The binder covers a surface on a DUF2007 domain-containing protein from a Flavobacteriales bacterium, made up of a strand near the N-terminus, a helix near the C-terminus and a loop rich in proline and leucine. All structures and outcomes here are unverified predictions from a model, and none has been measured.

Target sequence: MGNWTLIFSAGSPHEAEMVRGRLEEHGINAVVMDQGSRLYPPLADVGVYVEPDHAVRAMHILRNSSEA

Starting antibody variable domains: VH: QVQLQESGPGLVKPSQTLSLTCSFSGFSIDPDKSAIGWIRQPSGKGLEWLAHIYYNDYKSYNPSLKSRLTISKDTSKNQVSLKITSVTAADTAVYFCARNKGGFPIIEDWGQGTLVTVSS VL: DIQMTQSTSSLSASVGDRVTITCRASQDVSSYLSWYQQKPGKAVKLLIYYASGLQSGVPSRFSGSGSGTDYTLTISSLQQEDFATYFCLQFSSSPLTFGQGTKLEIK

Predicted starting complex, target first:
């Protein structure tokens, strides 16, 4: 996972895949990885990662979906 | 409407244990997968992170203070507590609790803070 | 521990000015950085997340930029209500650490 950026710590693998799917519906390539937010202790050891240039848009989509 | 409110003793004597409570509304820790953190600010100084507790009861402490800190949650009361043992004048500060919205590593919603003074 | 440095502790400006506040990390924080506004006796307010994301409800005159170790908060046209203290926070690694703050004062 070269320069990809953690944007969401999931409570389960299922939740992580749902988040990844939502991001991919918006054209954002996302990857689910075990172990490890280096930034934010993992809530369940599963993180959702995106390329850095998509990180703000990804977080915006996930954090503000009710505003759309 | 997300709101957080800190409460504490106001005044604590040196060597005693400082107990703080964060009461919040507009979300619940477990269903909303939130985290609650504690941050303090001595008068006229910068902010210092103390600890976080997550909905799954994972806890993270500032290593410089870890031996003196205990964080816990009471989900039925929508409360998070922080205890700091063996306090000194250096623990005099305004204490804030703050929320990370579920899954995100962003400290987002803050309380207004409560002043705690450690004095002989 | 990652140290966050805001080299300017106090800044004087007038309404309408463009203001820039900088924050430097002692090591790469990979844009895992937020900016906050603090006014006396009030709850701290999140302005910018992940170096450049604008928080919902924050006026568009606020913007963030930077990467690596160097980050900037910009207020494009200063308003009366913007006089406050501004802090950066890194969340790249534990412990979370804040800059010392930059107090923005009315000229």
């Amino acid at each position: 996972m070269g320069n990809w950026t953690l944007i969401f710590s999931a409570g389960s693998p299922h939740e992580a895949e749902m988040v990844r799917g939502r991001l991919e519906e918006h054209g954002i390539n996302a990857v689910v990885m075990d172990q490890g937010s280096r930034l934010y202790p993992p809530l369940a050891d599963v993180g959702v990662y995106v390329e850095p240039d998509h990180a703000v848009r990804a977080m915006h989509i996930l954090r503000n979906s009710s505003e759309a | 409407q997300v709101q957080l409110q800190e409460s504490g003793p106001g005044l604590v004597k040196p060597s005693q244990t400082l107990s703080l409570t964060c009461s919040f509304s507009g979300f619940s820790i477990d269903p909303d997968k939130s985290a609650i953190g504690w941050i303090r600010q001595p008068s006229g100084k910068g902010l210092e992170w103390l600890a976080h507790i997550y909905y799954n009861d994972y806890k993270s402490y500032n290593p410089s203070l870890k031996s003196r800190l205990t964080i816990s949650k009471d989900t039925s009361k929508n409360q998070v507590s922080l205890k700091i043992t063996s306090v000194t004048a250096a623990d005099t500060a305004v204490y804030f609790c703050a929320r990370n919205k579920g899954g995100f590593p962003i400290i987002e919603d803050w309380g207004q803070g409560t002043l705690v003074t450690v004095s002989s | 521990d990652i140290q966050m440095t805001q080299s300017t502790s106090s800044l004087s400006a007038s309404v309408g000015d463009r203001v820039t506040i900088t924050c430097r990390a002692s090591q790469d924080v990979s844009s895992y950085l937020s900016w906050y506004q603090q006014k006396p006796g009030k709850a701290v307010k999140l302005l910018i997340y992940y170096a450049s994301g604008l928080q919902s409800g924050v006026p568009s005159r606020f913007s963030g930029s930077g990467s690596g170790t160097d980050y900037t908060l910009t207020i494009s046209s200063l308003q009366q209500e913007d006089f406050a203290t501004y802090f950066c926070l890194q969340f790249s690694s534990s412990p979370l650490t804040f800059g010392q703050g930059t107090k923005l004062e009315i000229k």

Numbering is sequential along each chain. Residues marked heavy or light belong to the binder, and all others to the target. Each candidate is made from, and compared with, the reference, meaning the best design so far. Initially this is the starting design, which the model cannot place reliably on the target.

The first candidate changes heavy asparagine 100 to aspartate in CDR-H3 and light tyrosine 50 to serine in CDR-L2. Neither original residue has known contacts. The variant should, by prediction, bind less tightly than the reference, and is dropped. It adds a charge and removes a ring, but its placement is also uncertain, so contacts offer no explanation.

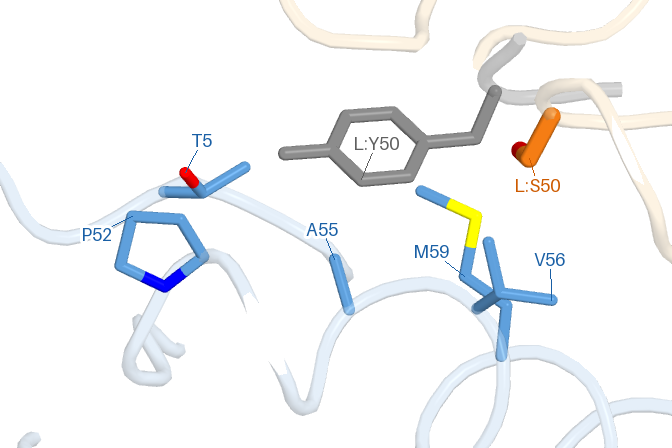
Light tyrosine 50 to serine near target Thr5, Ala55 and Met59, with the old side chain gray, the new one orange and target residues blue. Throughout, dashed lines are the polar contacts of just the one model drawn; some don't hold up in repeat predictions, and the text doesn't count them.

Next come heavy proline 105 to lysine and heavy isoleucine 106 to tyrosine, at CDR-H3 positions with no established partners. Calculations indicate that the pair disfavors complex formation, so the reference stands. Two nonpolar side chains become larger and more polar, though no dependable pose shows whether that matters.

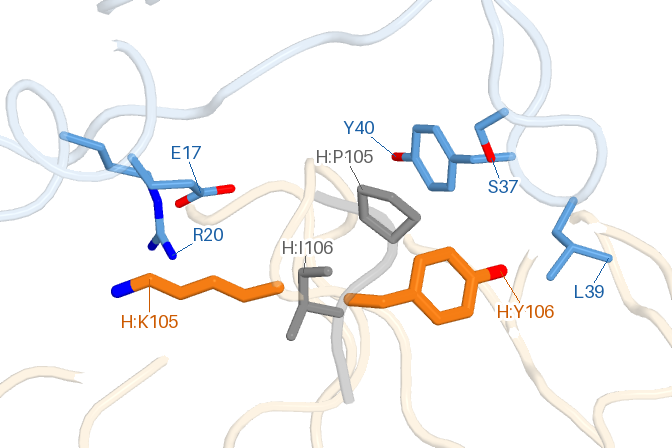
Heavy proline 105 to lysine and isoleucine 106 to tyrosine near target Arg20, Leu39 and Tyr40, with the old binder laid onto the new pose.

Heavy proline 105 to leucine is paired with light glycine 53 to leucine in CDR-L2, again without known contacts. For this variant, the interface is predicted to bind worse, and neither substitution is kept. Both alter backbone flexibility, but the binder's position remains unresolved, as does the cause.

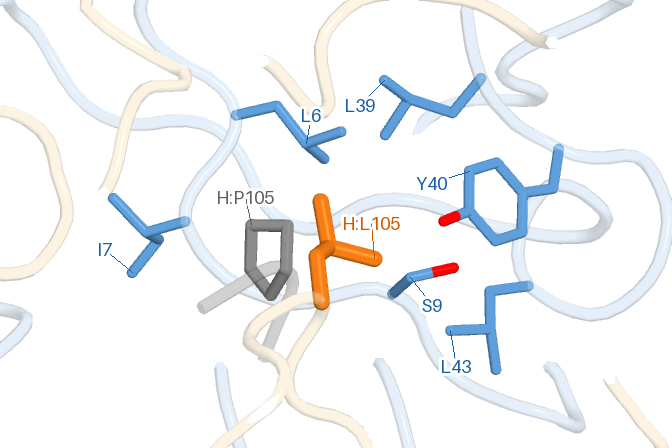
Heavy proline 105 to leucine near target Leu6, Tyr40 and Leu43.

The following candidate takes heavy tyrosine 54 to lysine in CDR-H2 and light tyrosine 50 to asparagine. Neither ring has an assigned partner. This binder is expected to bind about as strongly as the reference, which stays. A tie between designs that cannot be placed says little about either tyrosine.

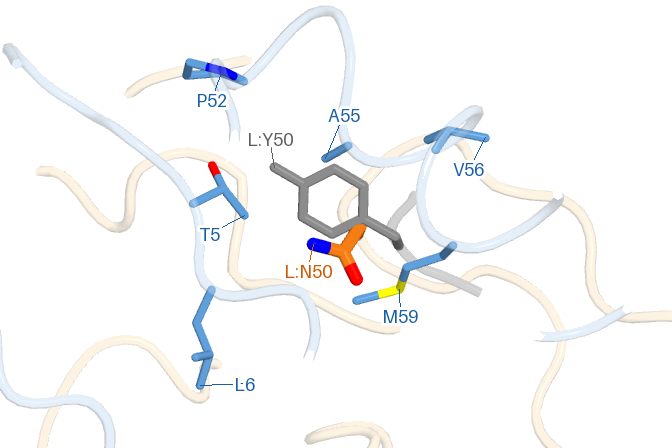
Light tyrosine 50 to asparagine near target Thr5, Val56 and Met59.

Light tyrosine 32 to isoleucine in CDR-L1 comes with light serine 94 to glycine in CDR-L3, where contacts are likewise undefined. The result is a tighter predicted binder and becomes the reference. A credible pose emerges, with light Ile32 grazing target Thr5 and Leu6, and light Gly94 grazing Leu39. Such faint contacts suggest that the smaller residues make room for docking, though their shares cannot be separated.

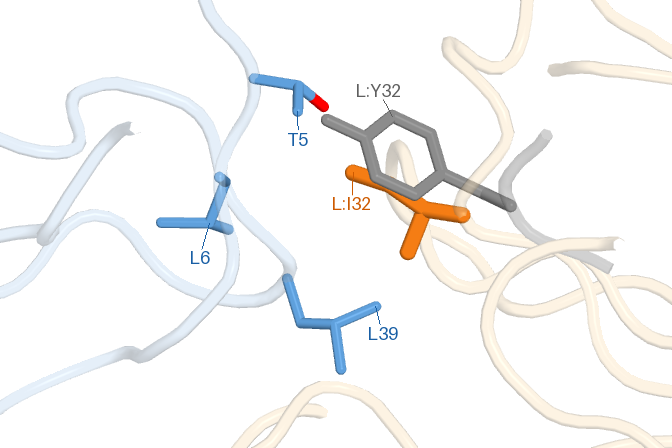
Light tyrosine 32 to isoleucine near target Thr5, Leu6 and Leu39.

The next substitutions are heavy tyrosine 54 to phenylalanine and heavy glycine 103 to leucine. The tyrosine has no consistent contact, while the CDR-H3 glycine forms a backbone-to-backbone hydrogen bond with target Ser9. The variant probably binds far less strongly in the model, and is discarded. The pose becomes unreliable, perhaps because so close an approach between backbones leaves no room for leucine.

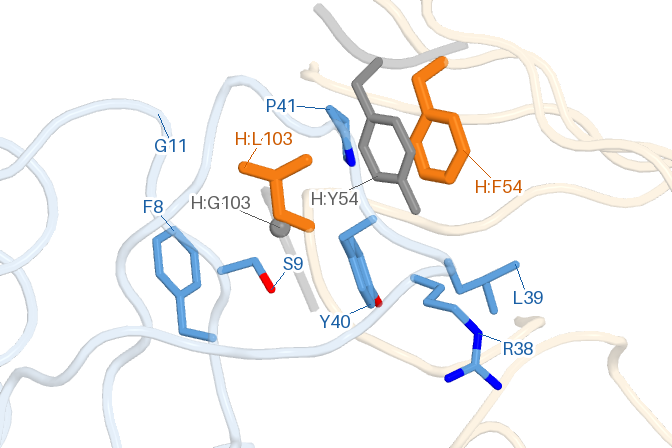
Heavy glycine 103 to leucine and tyrosine 54 to phenylalanine near target Phe8, Ser9 and Tyr40.

Heavy glycine 102 to methionine accompanies light glycine 53 to phenylalanine. These glycines brush target Phe8 and Val56, respectively. The variant should bind much less tightly according to the model, and the reference holds. No clear pose survives. Either bulky side chain might crowd the target or restrict a loop that needs glycine's flexibility.

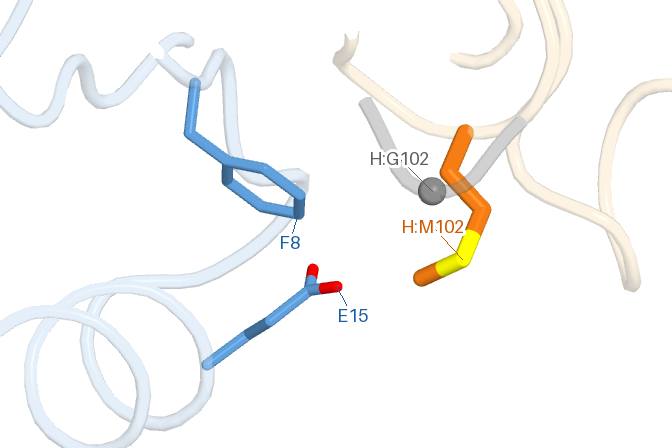
Heavy glycine 102 to methionine near target Phe8 and Glu15.

Another candidate changes heavy phenylalanine 104 to tryptophan and light tyrosine 49 to histidine. The phenylalanine rests against target Phe8, Leu62 and Arg63, and the framework tyrosine against Met59 and Arg63. Calculations indicate that the pair disfavors binding, and it is set aside. Placement is again uncertain. Tryptophan may be too large between strand and helix, or histidine may cover the helix less well.

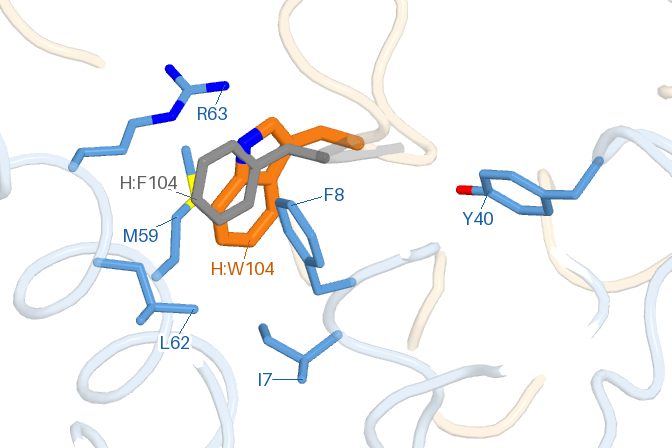
Heavy phenylalanine 104 to tryptophan near target Phe8, Leu62 and Arg63.

Heavy lysine 59 to phenylalanine in CDR-H2 is combined with heavy isoleucine 106 to valine. The lysine has no regular partner, and the isoleucine lies against target Met59 and Arg63. This interface is predicted to bind better, and both substitutions carry forward. Heavy Phe59 makes no lasting contact and heavy Val106 only skims Met59, so any benefit seems indirect. Heavy His52 now meets Leu43 and heavy Tyr58 hydrogen-bonds to the Pro41 backbone, while heavy Lys33 leaves Glu15.

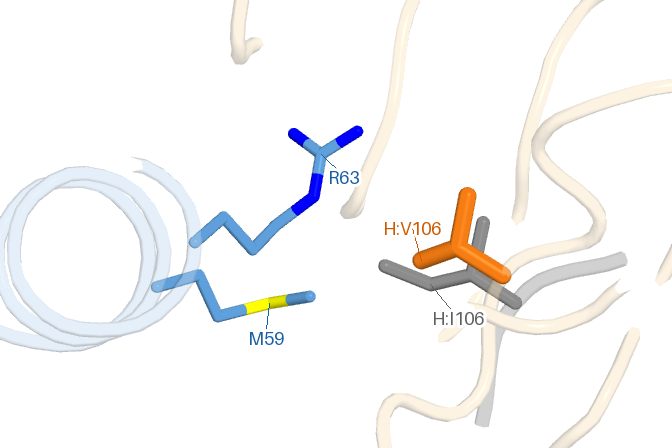
Heavy isoleucine 106 to valine near target Met59 and Arg63.

Heavy tyrosine 58 to phenylalanine and light tyrosine 49 to phenylalanine each remove a hydroxyl. The first tyrosine hydrogen-bonds to the backbone of target Pro41 and Leu43 and touches Leu43 and Ala44, while the second covers Met59 and Arg63. This binder is expected to bind more weakly, leaving the reference unchanged. Light Phe49 keeps its partners and adds His60, but heavy Phe58 loses its bonds and lies against Arg38. Heavy Tyr54 also loses its bond to Ser9, so a loosened CDR-H2 is the likelier cause.

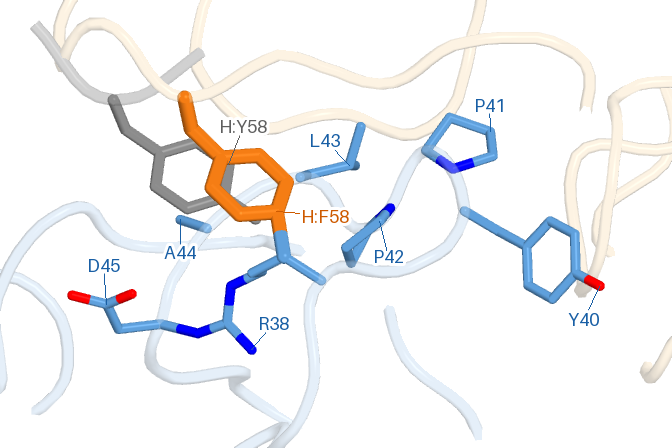
Heavy tyrosine 58 to phenylalanine near target Arg38, Pro41 and Leu43.

Light tyrosine 49 to threonine is tested with light phenylalanine 91 to asparagine. The tyrosine spans target Met59 and Arg63, and the CDR-L3 phenylalanine contacts Pro42 and Leu43. The result is a far looser predicted binder and is not retained. The pose shifts, with light Thr49 reaching only Met59 and light Asn91 just brushing Tyr40 and Pro41. Small polar side chains presumably cannot replace two broad rings on these surfaces.

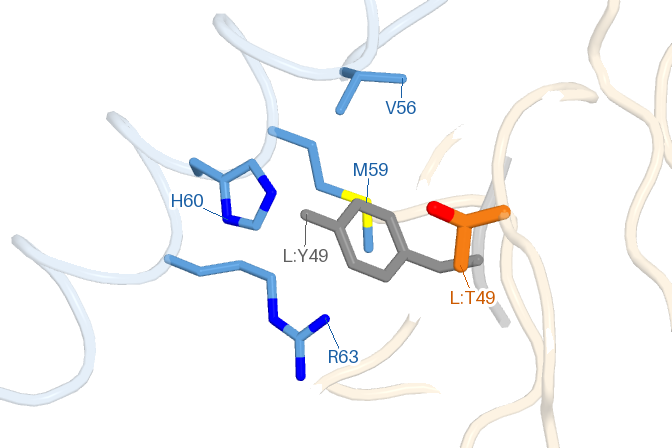
Light tyrosine 49 to threonine near target Val56, Met59 and Arg63.

Next are heavy tyrosine 54 to arginine and heavy glycine 103 to arginine. Both originals hydrogen-bond to the target Ser9 backbone, and the tyrosine also touches Ala10, Gly11, Leu43 and Ala44. The variant probably binds much less strongly in the model, and is dropped. Its pose is undefined. As with leucine, a side chain at heavy 103 may obstruct the backbone pairing, though the lost tyrosine could contribute.

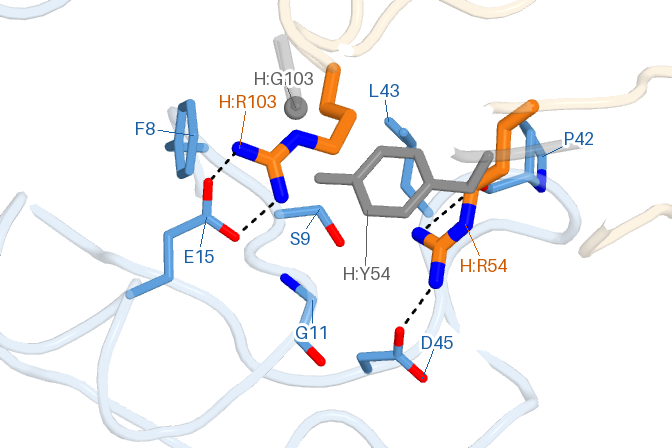
Heavy tyrosine 54 and glycine 103 to arginine near target Ser9, Gly11 and Leu43.

Heavy tyrosine 55 to valine in CDR-H2 joins heavy proline 105 to leucine. The tyrosine hydrogen-bonds to target Glu15, and the proline sits against Ile7. The variant should, by prediction, bind more tightly, and becomes the reference. Heavy Val55 merely grazes Gly11, whereas heavy Leu105 reaches Leu6 and Leu43, plausibly filling nonpolar space between strand and loop. Light Tyr50 also gains a bond to the Leu6 backbone. The same leucine appeared in an earlier losing pair, so its value may depend on the surrounding residues.

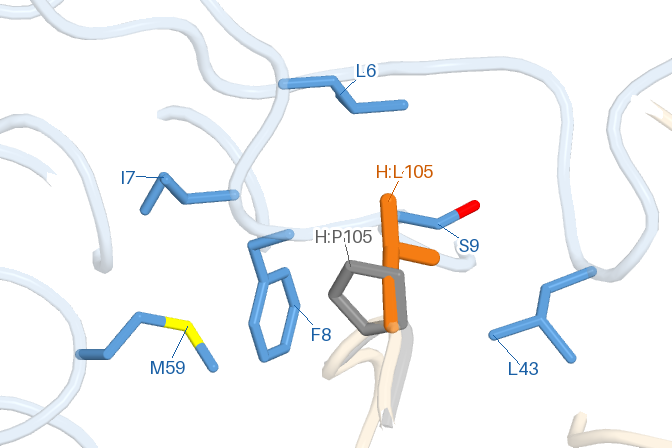
Heavy proline 105 to leucine near target Leu6, Ile7 and Leu43.

Heavy valine 55 to tyrosine restores the original residue, alongside light isoleucine 32 to glutamate. The valine is in slight contact with target Gly11, and the isoleucine leans on Leu6. Calculations indicate that the pair favors complex formation, and it is adopted. The pose shifts, bringing heavy Tyr55 onto Leu43 and heavy Tyr54 onto Pro41 and Pro42. Light Glu32 lies along Thr5 and hydrogen-bonds to the Leu6 backbone. A polar group at the strand's edge and more aromatic cover on the loop may both help.

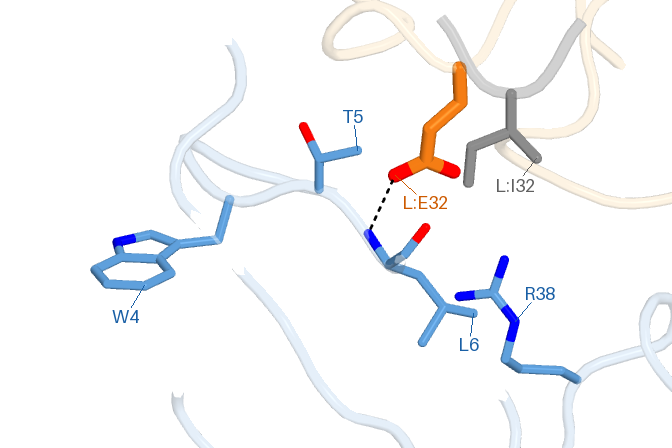
Light isoleucine 32 to glutamate near target Thr5, Leu6 and Arg38.

Heavy tyrosine 55 to aspartate comes with light tyrosine 50 to phenylalanine. The first covers target Leu43, while the second touches Thr5, Ile7, Ala55 and Met59 and hydrogen-bonds to the Leu6 backbone. This interface is predicted to bind far worse, so the reference stays. Heavy Asp55 finds no stable partner, and light Phe50 keeps the packing without the bond. Either loss could matter, and a new salt bridge from light Glu32 to Arg38 does not compensate.

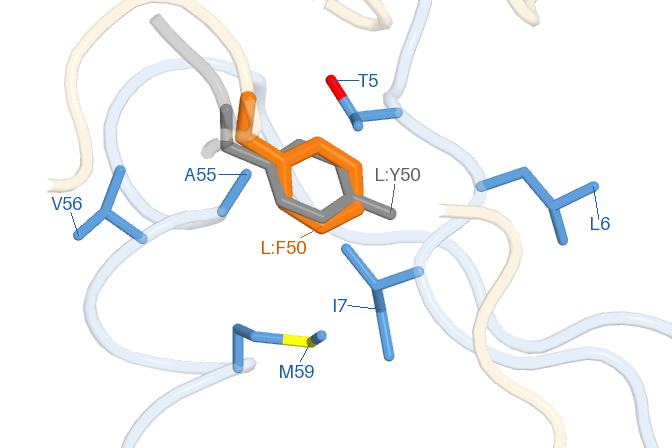
Light tyrosine 50 to phenylalanine near target Leu6, Ile7 and Met59.

Light tyrosine 49 to aspartate is paired with light glycine 94 to leucine. The tyrosine lies across target Val56, Met59 and Arg63, and the glycine skims Leu39 and Tyr40. This binder is expected to bind much more weakly and is discarded. Light Asp49 forms a salt bridge with Arg63, apparently a poor trade for the ring's coverage. Light Leu94 meets Leu39 but may displace the target loop, since heavy His52 and heavy Tyr54 lose contacts there.

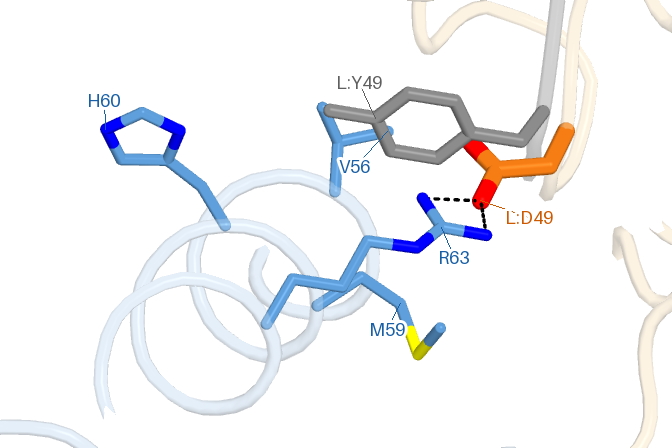
Light tyrosine 49 to aspartate near target Val56, Met59 and Arg63.

Heavy tyrosine 58 to tryptophan accompanies heavy phenylalanine 104 to glutamine. The tyrosine contacts target Pro42 and Leu43, and the phenylalanine nestles among Phe8, Met59, Leu62 and Arg63. The result is a much looser predicted binder and is not kept. Heavy Trp58 moves to Leu43 and Ala44. Heavy Gln104 retains Met59 and hydrogen-bonds to Arg63 but abandons Phe8 and Leu62, suggesting that a polar bond cannot replace a well-fitted ring.

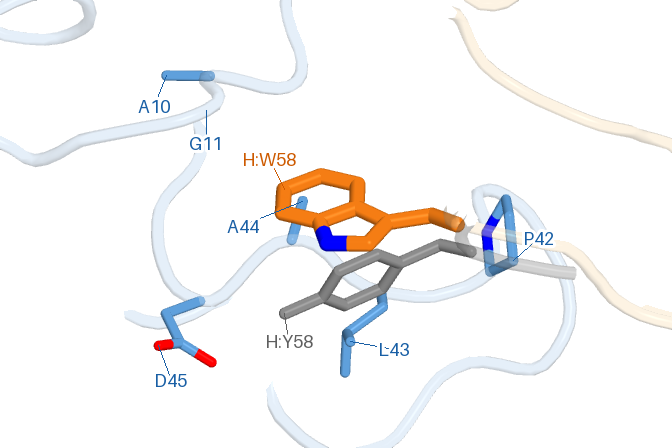
Heavy tyrosine 58 to tryptophan near target Pro42, Leu43 and Ala44.

Light glutamate 32 to asparagine is combined with light glycine 94 to serine. The glutamate touches target Thr5 and bonds to the Leu6 backbone, and the glycine lies lightly against Leu39 and Tyr40. The variant probably binds far less strongly in the model, and the reference remains. Light Asn32 keeps the bond but loses Thr5. Light Ser94 presses against Tyr40, while heavy Ser60 and heavy Pro63 leave Leu39, hinting again that a side chain at light 94 disturbs the fit.

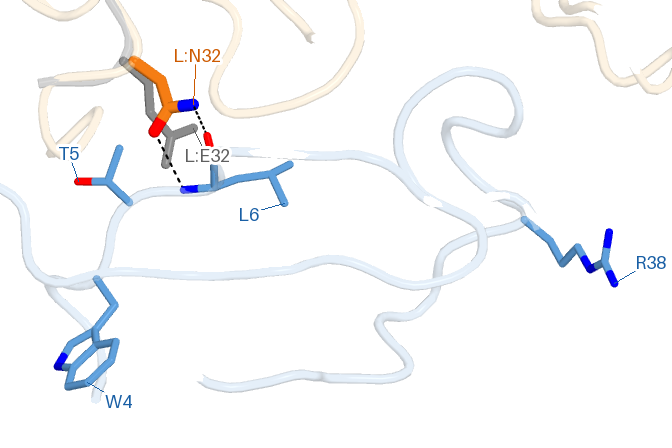
Light glutamate 32 to asparagine near target Thr5, Leu6 and Arg38.

The best design overall carries heavy Phe59, heavy Leu105, heavy Val106, light Glu32 and light Gly94. It has a confidently modelled interface and is predicted to bind far better than the start.

Final sequences: VH: QVQLQESGPGLVKPSQTLSLTCSFSGFSIDPDKSAIGWIRQPSGKGLEWLAHIYYNDYFSYNPSLKSRLTISKDTSKNQVSLKITSVTAADTAVYFCARNKGGFLVIEDWGQGTLVTVSS VL: DIQMTQSTSSLSASVGDRVTITCRASQDVSSELSWYQQKPGKAVKLLIYYASGLQSGVPSRFSGSGSGTDYTLTISSLQQEDFATYFCLQFSSGPLTFGQGTKLEIK

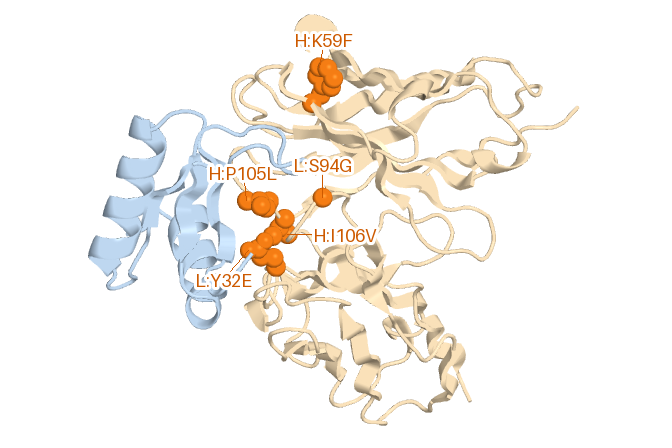
The final complex, with the target pale blue, the binder pale orange and side chains that differ from the start as orange spheres.

Because the substitutions come in pairs, individual preferences remain inferences. Along the target helix, the predictions favor aromatic cover from heavy Phe104, light Tyr49 and light Tyr50 around Met59, with heavy Glu108 forming a salt bridge to Arg63. On the strand, they favor hydrogen bonds to the backbone, from light Glu32 and light Tyr50 to Leu6 and from heavy Gly103 to Ser9. Nonpolar heavy Leu105 links the strand to Tyr40 and Pro41. The target loop from Leu39 to Leu43 suits rings, supplied by tyrosines at heavy 54, 55 and 58 and phenylalanine at light 91, with glycine at light 94 leaving room.

The predictions argue against adding bulk at heavy 102, heavy 103, light 53 or light 94, removing tyrosine hydroxyls that bond to the target backbone, and trading well-seated rings for small polar or charged side chains, even when a new hydrogen bond or salt bridge forms.